# Design review: a minibinder against a mycobacterial ANTAR domain-containing protein

The target is an ANTAR domain-containing protein from *Mycobacterium*, possibly a single domain of it. The binder is a three-helix minibinder of 94 residues.

Target sequence: MGSTGGSQPMTANRGPAAISSGSNSGRVLDTARGILIALRRCPAETAFDELHNAAQRHRLPVFEIAWALVHLAVEGSTPCRSFVDAQSAARREWGQLFAHAAA

Starting design: SPSTSAELWERLLEKFKEFFMLNDYIERQQEQGEVDVEDLRRLLEIVERIIELLRRLIEIKENRNPFAAAVYRILLDQFEEVREEVREEIEENQ

Modelled complex:
């Protein structure tokens, strides 16, 4: 009785670009999604949709919105000179998620 | 201190902008079959700076804000992978 060999041939070689198109932008998006999954306890697809819907509402690149969410999560409402519109949008979208205590 | 981490964040974001601009340029050059190893080496230098900044931010946050430290650690792990990818690309193009 032989066992079944299930391996498939590898797909075609990927070009040798050290940093494939979209790969590094995806890392920031993955981090932002991870924040939403952890705080909302939602499926990954829900977090993905939330990021993209926020970007559409504010007419900003999703990359900038994702980075602004990361900043909000790690530095709170501390001002940031870069991505000013995205930082403002992220506070509108997710500020309540990080700001719970009444003064 | 919050002021210190905010300053490091600004530097980190400046390096991310430099990283993405240079990365886009290298990708376009690779599509044209033209890769300059010196551009890859410059990209590696930017990645090393990002890793250094992330380690400092983790040190600041890990005892007072474990969630922020965890987010920075995710980014650090990602950029350590990028560092290895860029090192391999440099080796292939020497």
């Amino acid at each position: 009785m032989g066992s079944t060999g299930g391996s498939q041939p590898m797909t075609a070689n990927r070009g040798p670009a050290a940093i494939s198109s979209g790969s590094n932008s995806g890392r920031v998006l993955d981090t932002a999604r991870g924040i939403l999954i952890a705080l909302r306890r939602c499926p990954a697809e829900t977090a993905f949709d939330e990021l993209h819907n926020a970007a559409q509402r504010h007419r900003l690149p999703v990359f900038e919105i994702a980075w602004a969410l990361v900043h909000l999560a790690v530095e709170g409402s501390t001002p940031c000179r870069s991505f000013v519109d995205a930082q403002s949008a992220a506070r509108r979208e997710w500020g309540q998620l990080f700001a719970h205590a009444a003064a | 201190s919050p002021s210190t981490s905010a300053e490091l964040w600004e530097r980190l974001l400046e390096k991310f902008k430099e990283f993405f601009m240079l990365n886009d340029y290298i990708e376009r050059q690779q599509e044209q079959g033209e890769v300059d190893v010196e551009d890859l080496r410059r990209l590696l230098e930017i990645v090393e700076r990002i890793i250094e900044l992330l380690r400092r931010l983790i040190e600041i946050k890990e005892n007072r804000n474990p969630f922020a430290a965890a987010v920075y650690r995710i980014l650090l792990d990602q950029f350590e992978e990028v560092r290895e990818e860029v090192r391999e690309e440099i080796e292939e193009n020497q």

The site spans a helical target surface, including Val28, Thr31, Ile35, Phe63, Trp67, Val74 and Glu75, and loops carrying Asn24, Arg27, Arg81 and Phe83. All structures and binding effects here are computed, not measured.

Each candidate modifies the baseline, the best design so far. Substitutions are always in the binder, and target residues are identified as such.

## 1. Leu57Tyr and Glu89Val

Leu57 grazes target Glu75, and Glu89 has no stable contact. Predicted affinity falls, so the baseline stays. Tyr57 hydrogen-bonds to target Glu75, and Val89 meets target Ala17 and Ile19. Binder Ser5, Trp9 and Phe20 lose contacts, which may outweigh these gains.

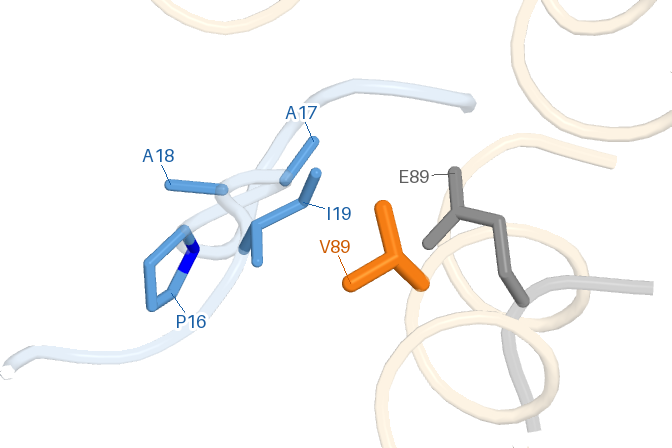
Glu89Val near target Pro16 to Ile19, with the old side chain gray, the new one orange and target residues blue. Here and below, any dashes link polar atoms that lie close in one sampled model; the text goes by what most predictions agree on, which may be fewer bonds.

## 2. Glu10Lys, Phe20Leu and Ala68Phe

Glu10 contacts target Cys80 and Arg81, Phe20 lies against target Asn24 and Phe63, and Ala68 against target Val74. The predicted effect is strongly negative, and the candidate is dropped. The modelled complex is too uncertain to supply contacts or single out a cause.

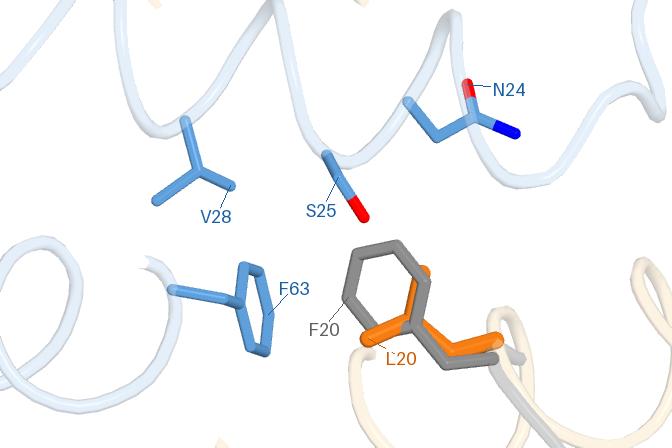
Phe20Leu with target Asn24, Ser25, Val28 and Phe63.

## 3. Leu13Ser

Leu13, in the first helix, rests against target Trp67, Ser82 and Phe83. Predicted affinity rises, and Ser13 enters the baseline. Serine hydrogen-bonds to target Trp67, while binder Leu12 gains contact with that tryptophan and binder Phe16 with target Val28. A small polar side chain may satisfy the indole while letting its neighbors settle closer.

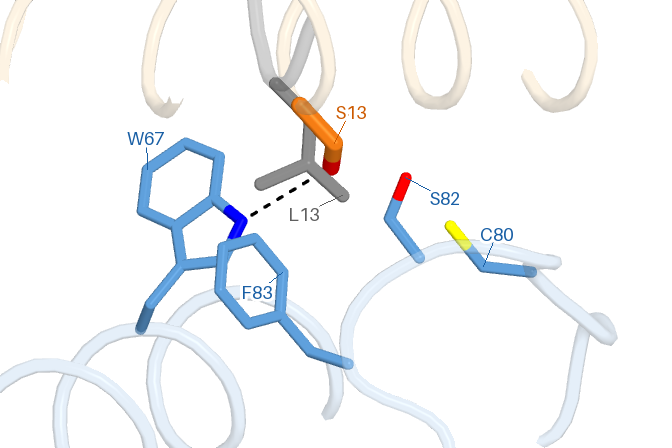
Leu13Ser with target Trp67, Ser82 and Phe83.

## 4. Trp9Phe

Trp9 sits among target Trp67, Val70, His71, Val74, Glu75 and Cys80. The substitution is predicted to be harmless but is not adopted. Phenylalanine keeps all these partners except target Val70, suggesting that a smaller aromatic ring suffices.

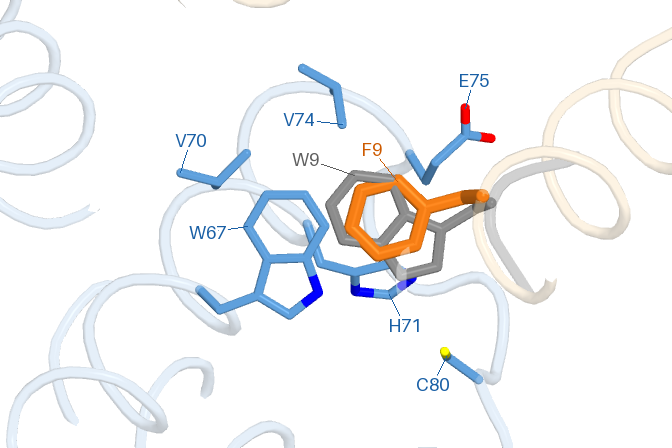
Trp9Phe with target Trp67, Val70, His71 and Val74.

## 5. Ala68Gly and Tyr72Glu

Both third-helix residues touch target Val74, and Tyr72 also hydrogen-bonds to target Glu75. Predicted affinity is far lower, and neither substitution is kept. Gly68 makes no lasting contact, and Glu72 puts a negative charge beside target Glu75. Lost packing and repulsion are both plausible causes.

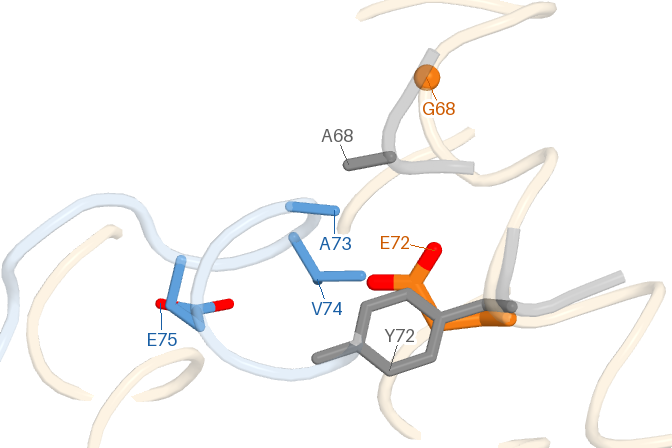
Tyr72Glu and Ala68Gly with target Ala73, Val74 and Glu75.

## 6. Lys61Tyr

From the second helix, Lys61 forms a salt bridge with target Glu75 and a hydrogen bond to the backbone of target Val74. The substitution is predicted to be very harmful, so lysine stays. Tyrosine hydrogen-bonds to target Glu75, but a neutral hydroxyl apparently cannot replace the charged amine.

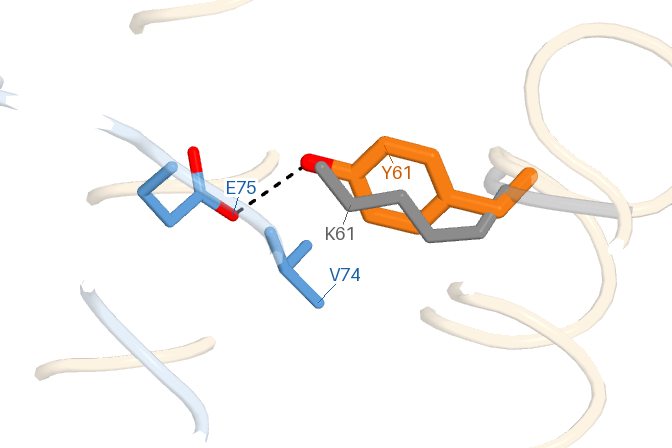
Lys61Tyr with target Val74 and Glu75, the old binder superimposed on the new pose.

## 7. Lys61Leu and Leu75Met

Lys61 pairs with target Glu75, while Leu75, in the third helix, lies against target Thr31 and Trp67. Predicted affinity falls steeply, and the baseline holds. Met75 retains both partners, whereas Leu61 only brushes target Glu75. Given candidate 6, losing lysine could explain the result, although methionine may contribute.

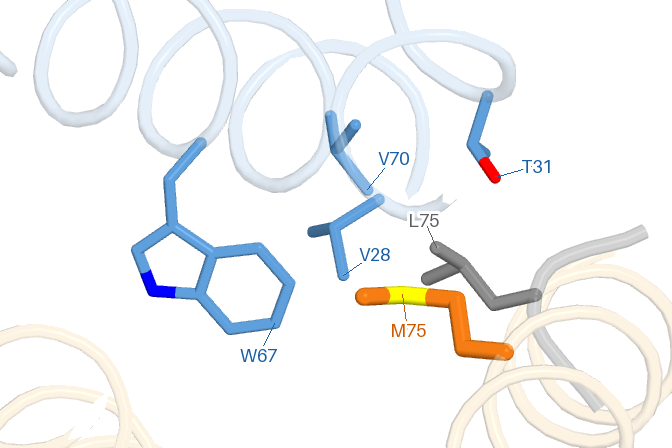
Leu75Met with target Val28, Thr31, Trp67 and Val70.

## 8. Glu10Ile and Ile74His

Glu10 touches target Cys80 and hydrogen-bonds to the backbone of target Arg81; Ile74 touches target Thr31. The predicted effect is negative, and both substitutions are discarded. His74 adds a hydrogen bond to target Thr31, but Ile10 scarcely reaches the loop. Its side chain cannot hydrogen-bond, which may account for the decline.

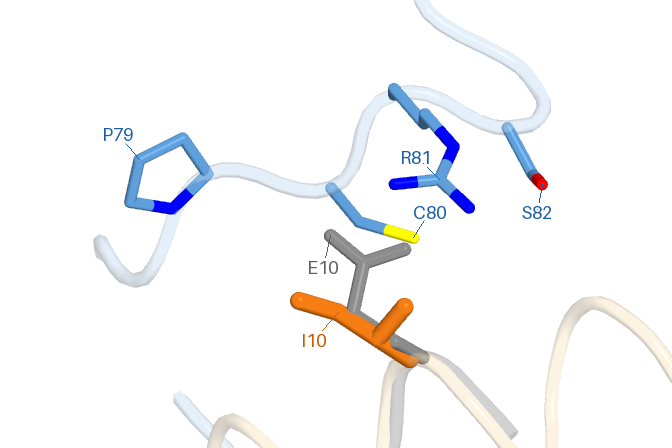
Glu10Ile with target Pro79 to Ser82.

## 9. Val71Trp

Val71 contacts target Ile35 and Val74. Predicted affinity is about the same, and valine remains. Tryptophan lies along target Thr31, Gly34 and Ile35, so there seems to be room for bulk, with new contacts offsetting lost ones.

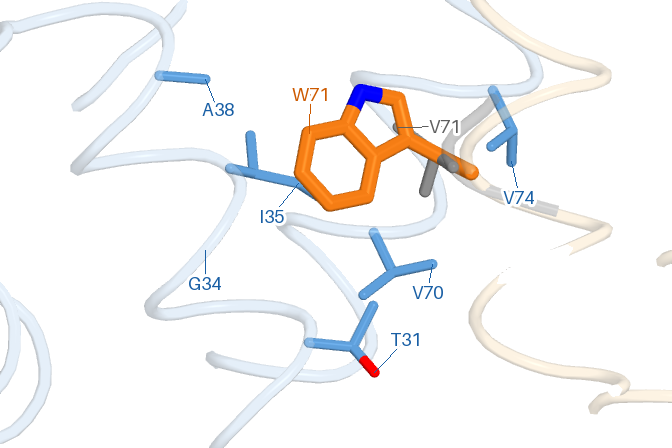
Val71Trp with target Thr31, Gly34, Ile35 and Val74.

## 10. Asn23Asp, Asn65Asp and Glu81Leu

Asn23 hydrogen-bonds to target Asn24, loop residue Asn65 has no consistent partner, and Glu81 forms a salt bridge with target Arg27. The predicted effect is neutral, leaving the baseline unchanged. Asp23 keeps the hydrogen bond, Asp65 grazes target Val74, and Leu81 gives up the salt bridge. That bridge may be dispensable, unless the other substitutions compensate.

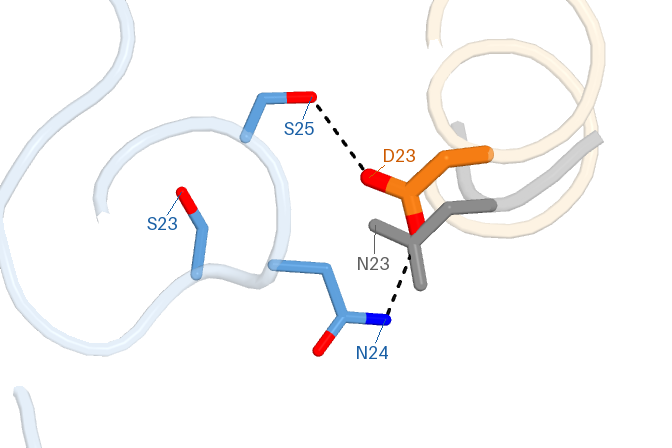
Asn23Asp with target Ser23, Asn24 and Ser25.

## 11. Ala6Tyr, Ser13Ala and Val82Ala

Ala6 skims target Glu75 and Thr78, Ser13 hydrogen-bonds to target Trp67, and Val82 rests on target Arg27. The combination is predicted to be very harmful and is dropped. Tyr6 stays peripheral, Ala13 touches the tryptophan without bonding to it, and Ala82 hardly reaches the arginine. The result fits a useful role for the serine hydroxyl but does not isolate it.

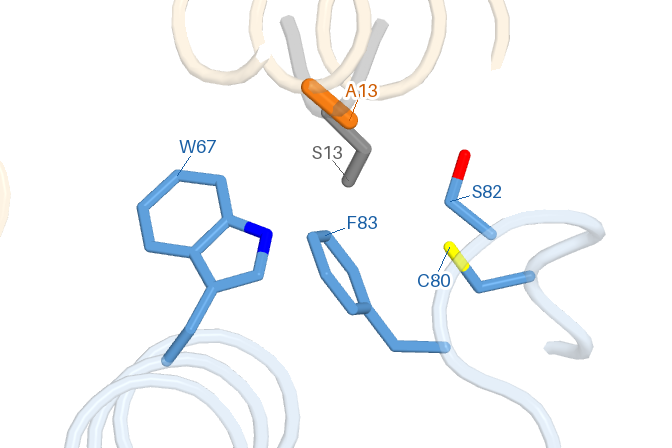
Ser13Ala with target Trp67, Ser82 and Phe83.

## 12. Phe67Val and Leu75Phe

Phe67 contacts target Leu39, and Leu75 contacts target Thr31 and Trp67. Predicted affinity is much lower, so both original residues stay. Val67 loses contact, while Phe75 additionally reaches target Val28 and Val70. Binder Val71 and Ile74 also lose packing, suggesting that the larger ring, the smaller valine or both unsettle the third helix.

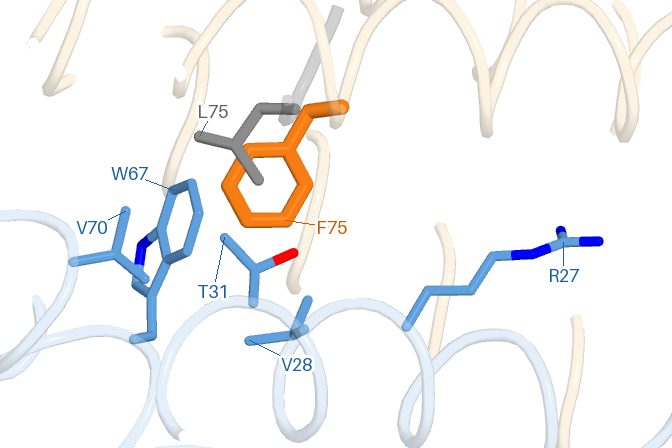
Leu75Phe with target Val28, Thr31, Trp67 and Val70.

## 13. Glu27Gln and Leu75Asn

Glu27 lightly touches target Ser23, and Leu75 spans target Thr31 and Trp67. The predicted effect is strongly negative, and the baseline stands. Gln27 meets target Ser21, while Asn75 hydrogen-bonds to target Thr31 but leaves the tryptophan. A polar amide probably suits this largely nonpolar patch poorly, though it is not tested alone.

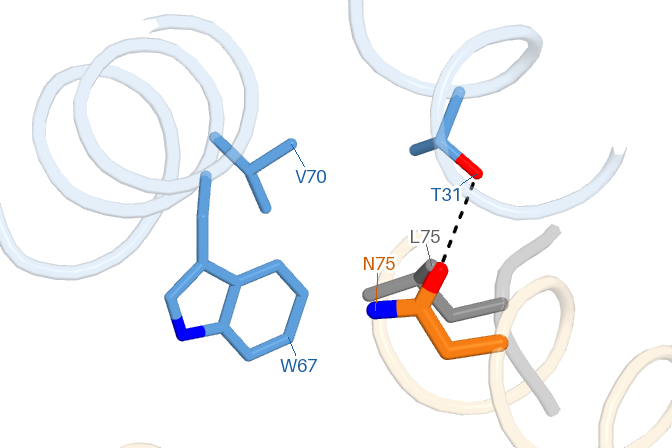
Leu75Asn with target Thr31, Trp67 and Val70.

## 14. Phe16Tyr and Phe20Leu

In the first helix, Phe16 contacts target Val28, Phe63 and Trp67, and Phe20 contacts target Ser25 and Phe63. The pair is predicted to be helpful and joins the baseline. Tyr16 exchanges target Phe63 for target Phe83, while Leu20 still covers target Phe63. Together they may fit this aromatic surface better. Phe20Leu, also present in candidate 2, is evidently acceptable in this setting.

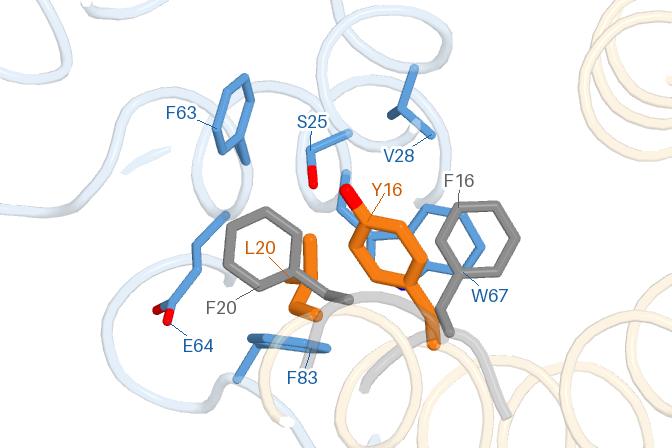
Phe16Tyr and Phe20Leu with target Val28, Phe63, Trp67 and Phe83.

## 15. Trp9Phe, Val86Ile and Glu89Thr

Trp9 occupies the patch around target Trp67 and His71; Val86 and Glu89 lack stable contacts. Predicted affinity holds level, and nothing is carried forward. Phe9 again preserves most contacts. Ile86 brushes target Ile19 and Thr89 meets target Pro16, apparently adding little.

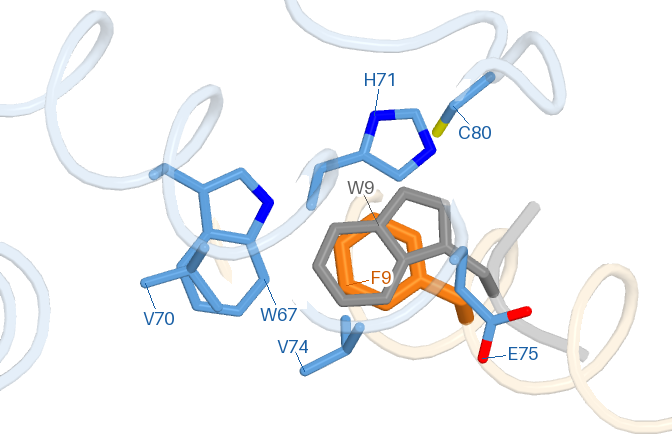
Trp9Phe with target Trp67, His71, Glu75 and Cys80.

## 16. Trp9Phe, Gln78Gly and Glu85Asn

Trp9 lies in the same patch. Gln78 hydrogen-bonds to target Arg27, and Glu85 forms a salt bridge with it. Predicted affinity is higher, and all three substitutions enter the baseline. Gly78 makes only slight contact, and Asn85 hydrogen-bonds to target Ser23. Binder Ile74, Leu75 and Phe79 gain packing with target Arg27, Val28 and Gly26, respectively. Since Trp9Phe alone is neutral in candidate 4, a resettled third helix is the likelier explanation.

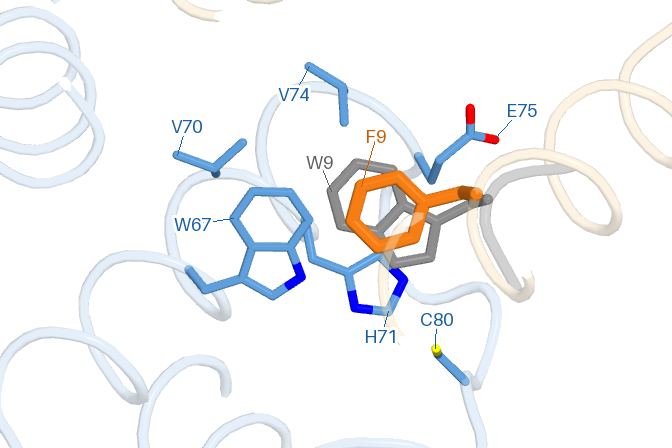
Trp9Phe with target Trp67, His71, Val74 and Cys80.

## 17. Lys17Ala

Lys17 leans on target Phe83. The substitution is predicted to be harmless, and the baseline keeps lysine. Alanine touches the same ring, so the long charged side chain seems unnecessary here.

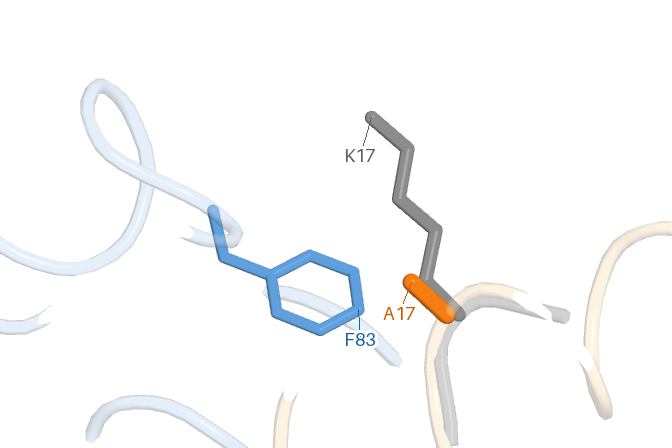
Lys17Ala with target Phe83.

## The final design and what this target wants

Candidate 16 is the best overall, carrying Trp9Phe, Leu13Ser, Phe16Tyr, Phe20Leu, Gln78Gly and Glu85Asn. Its predicted affinity is far higher than the starting design's, and its interface is modelled with confidence.

Final design: SPSTSAELFERLSEKYKEFLMLNDYIERQQEQGEVDVEDLRRLLEIVERIIELLRRLIEIKENRNPFAAAVYRILLDGFEEVRENVREEIEENQ

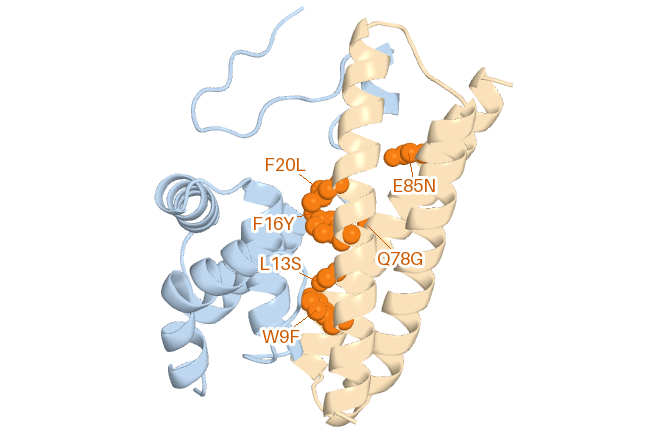
The final complex, with the target pale blue, the binder pale orange and side chains that differ from the start as orange spheres.

On the binder's first helix, the predictions favor surrounding target Trp67 with an aromatic ring at position 9, a small polar serine at 13 and tyrosine at 16, the last paired with leucine at 20. Glu10 appears worth keeping for the loop at target Arg81.

Around target Val74 and Glu75, they favor a positively charged binder Lys61, supported by Ala68 and Tyr72. Farther along the third helix, they favor a medium-sized hydrophobic leucine at 75, and Gly78 together with Asn85. Binder positions 17 and 71 look tolerant.

The predictions argue against removing the charge at binder position 61, placing an acid beside target Glu75, or trading established packing for peripheral contacts. Replacing binder Leu75 also looks risky, although every such candidate carries a second substitution.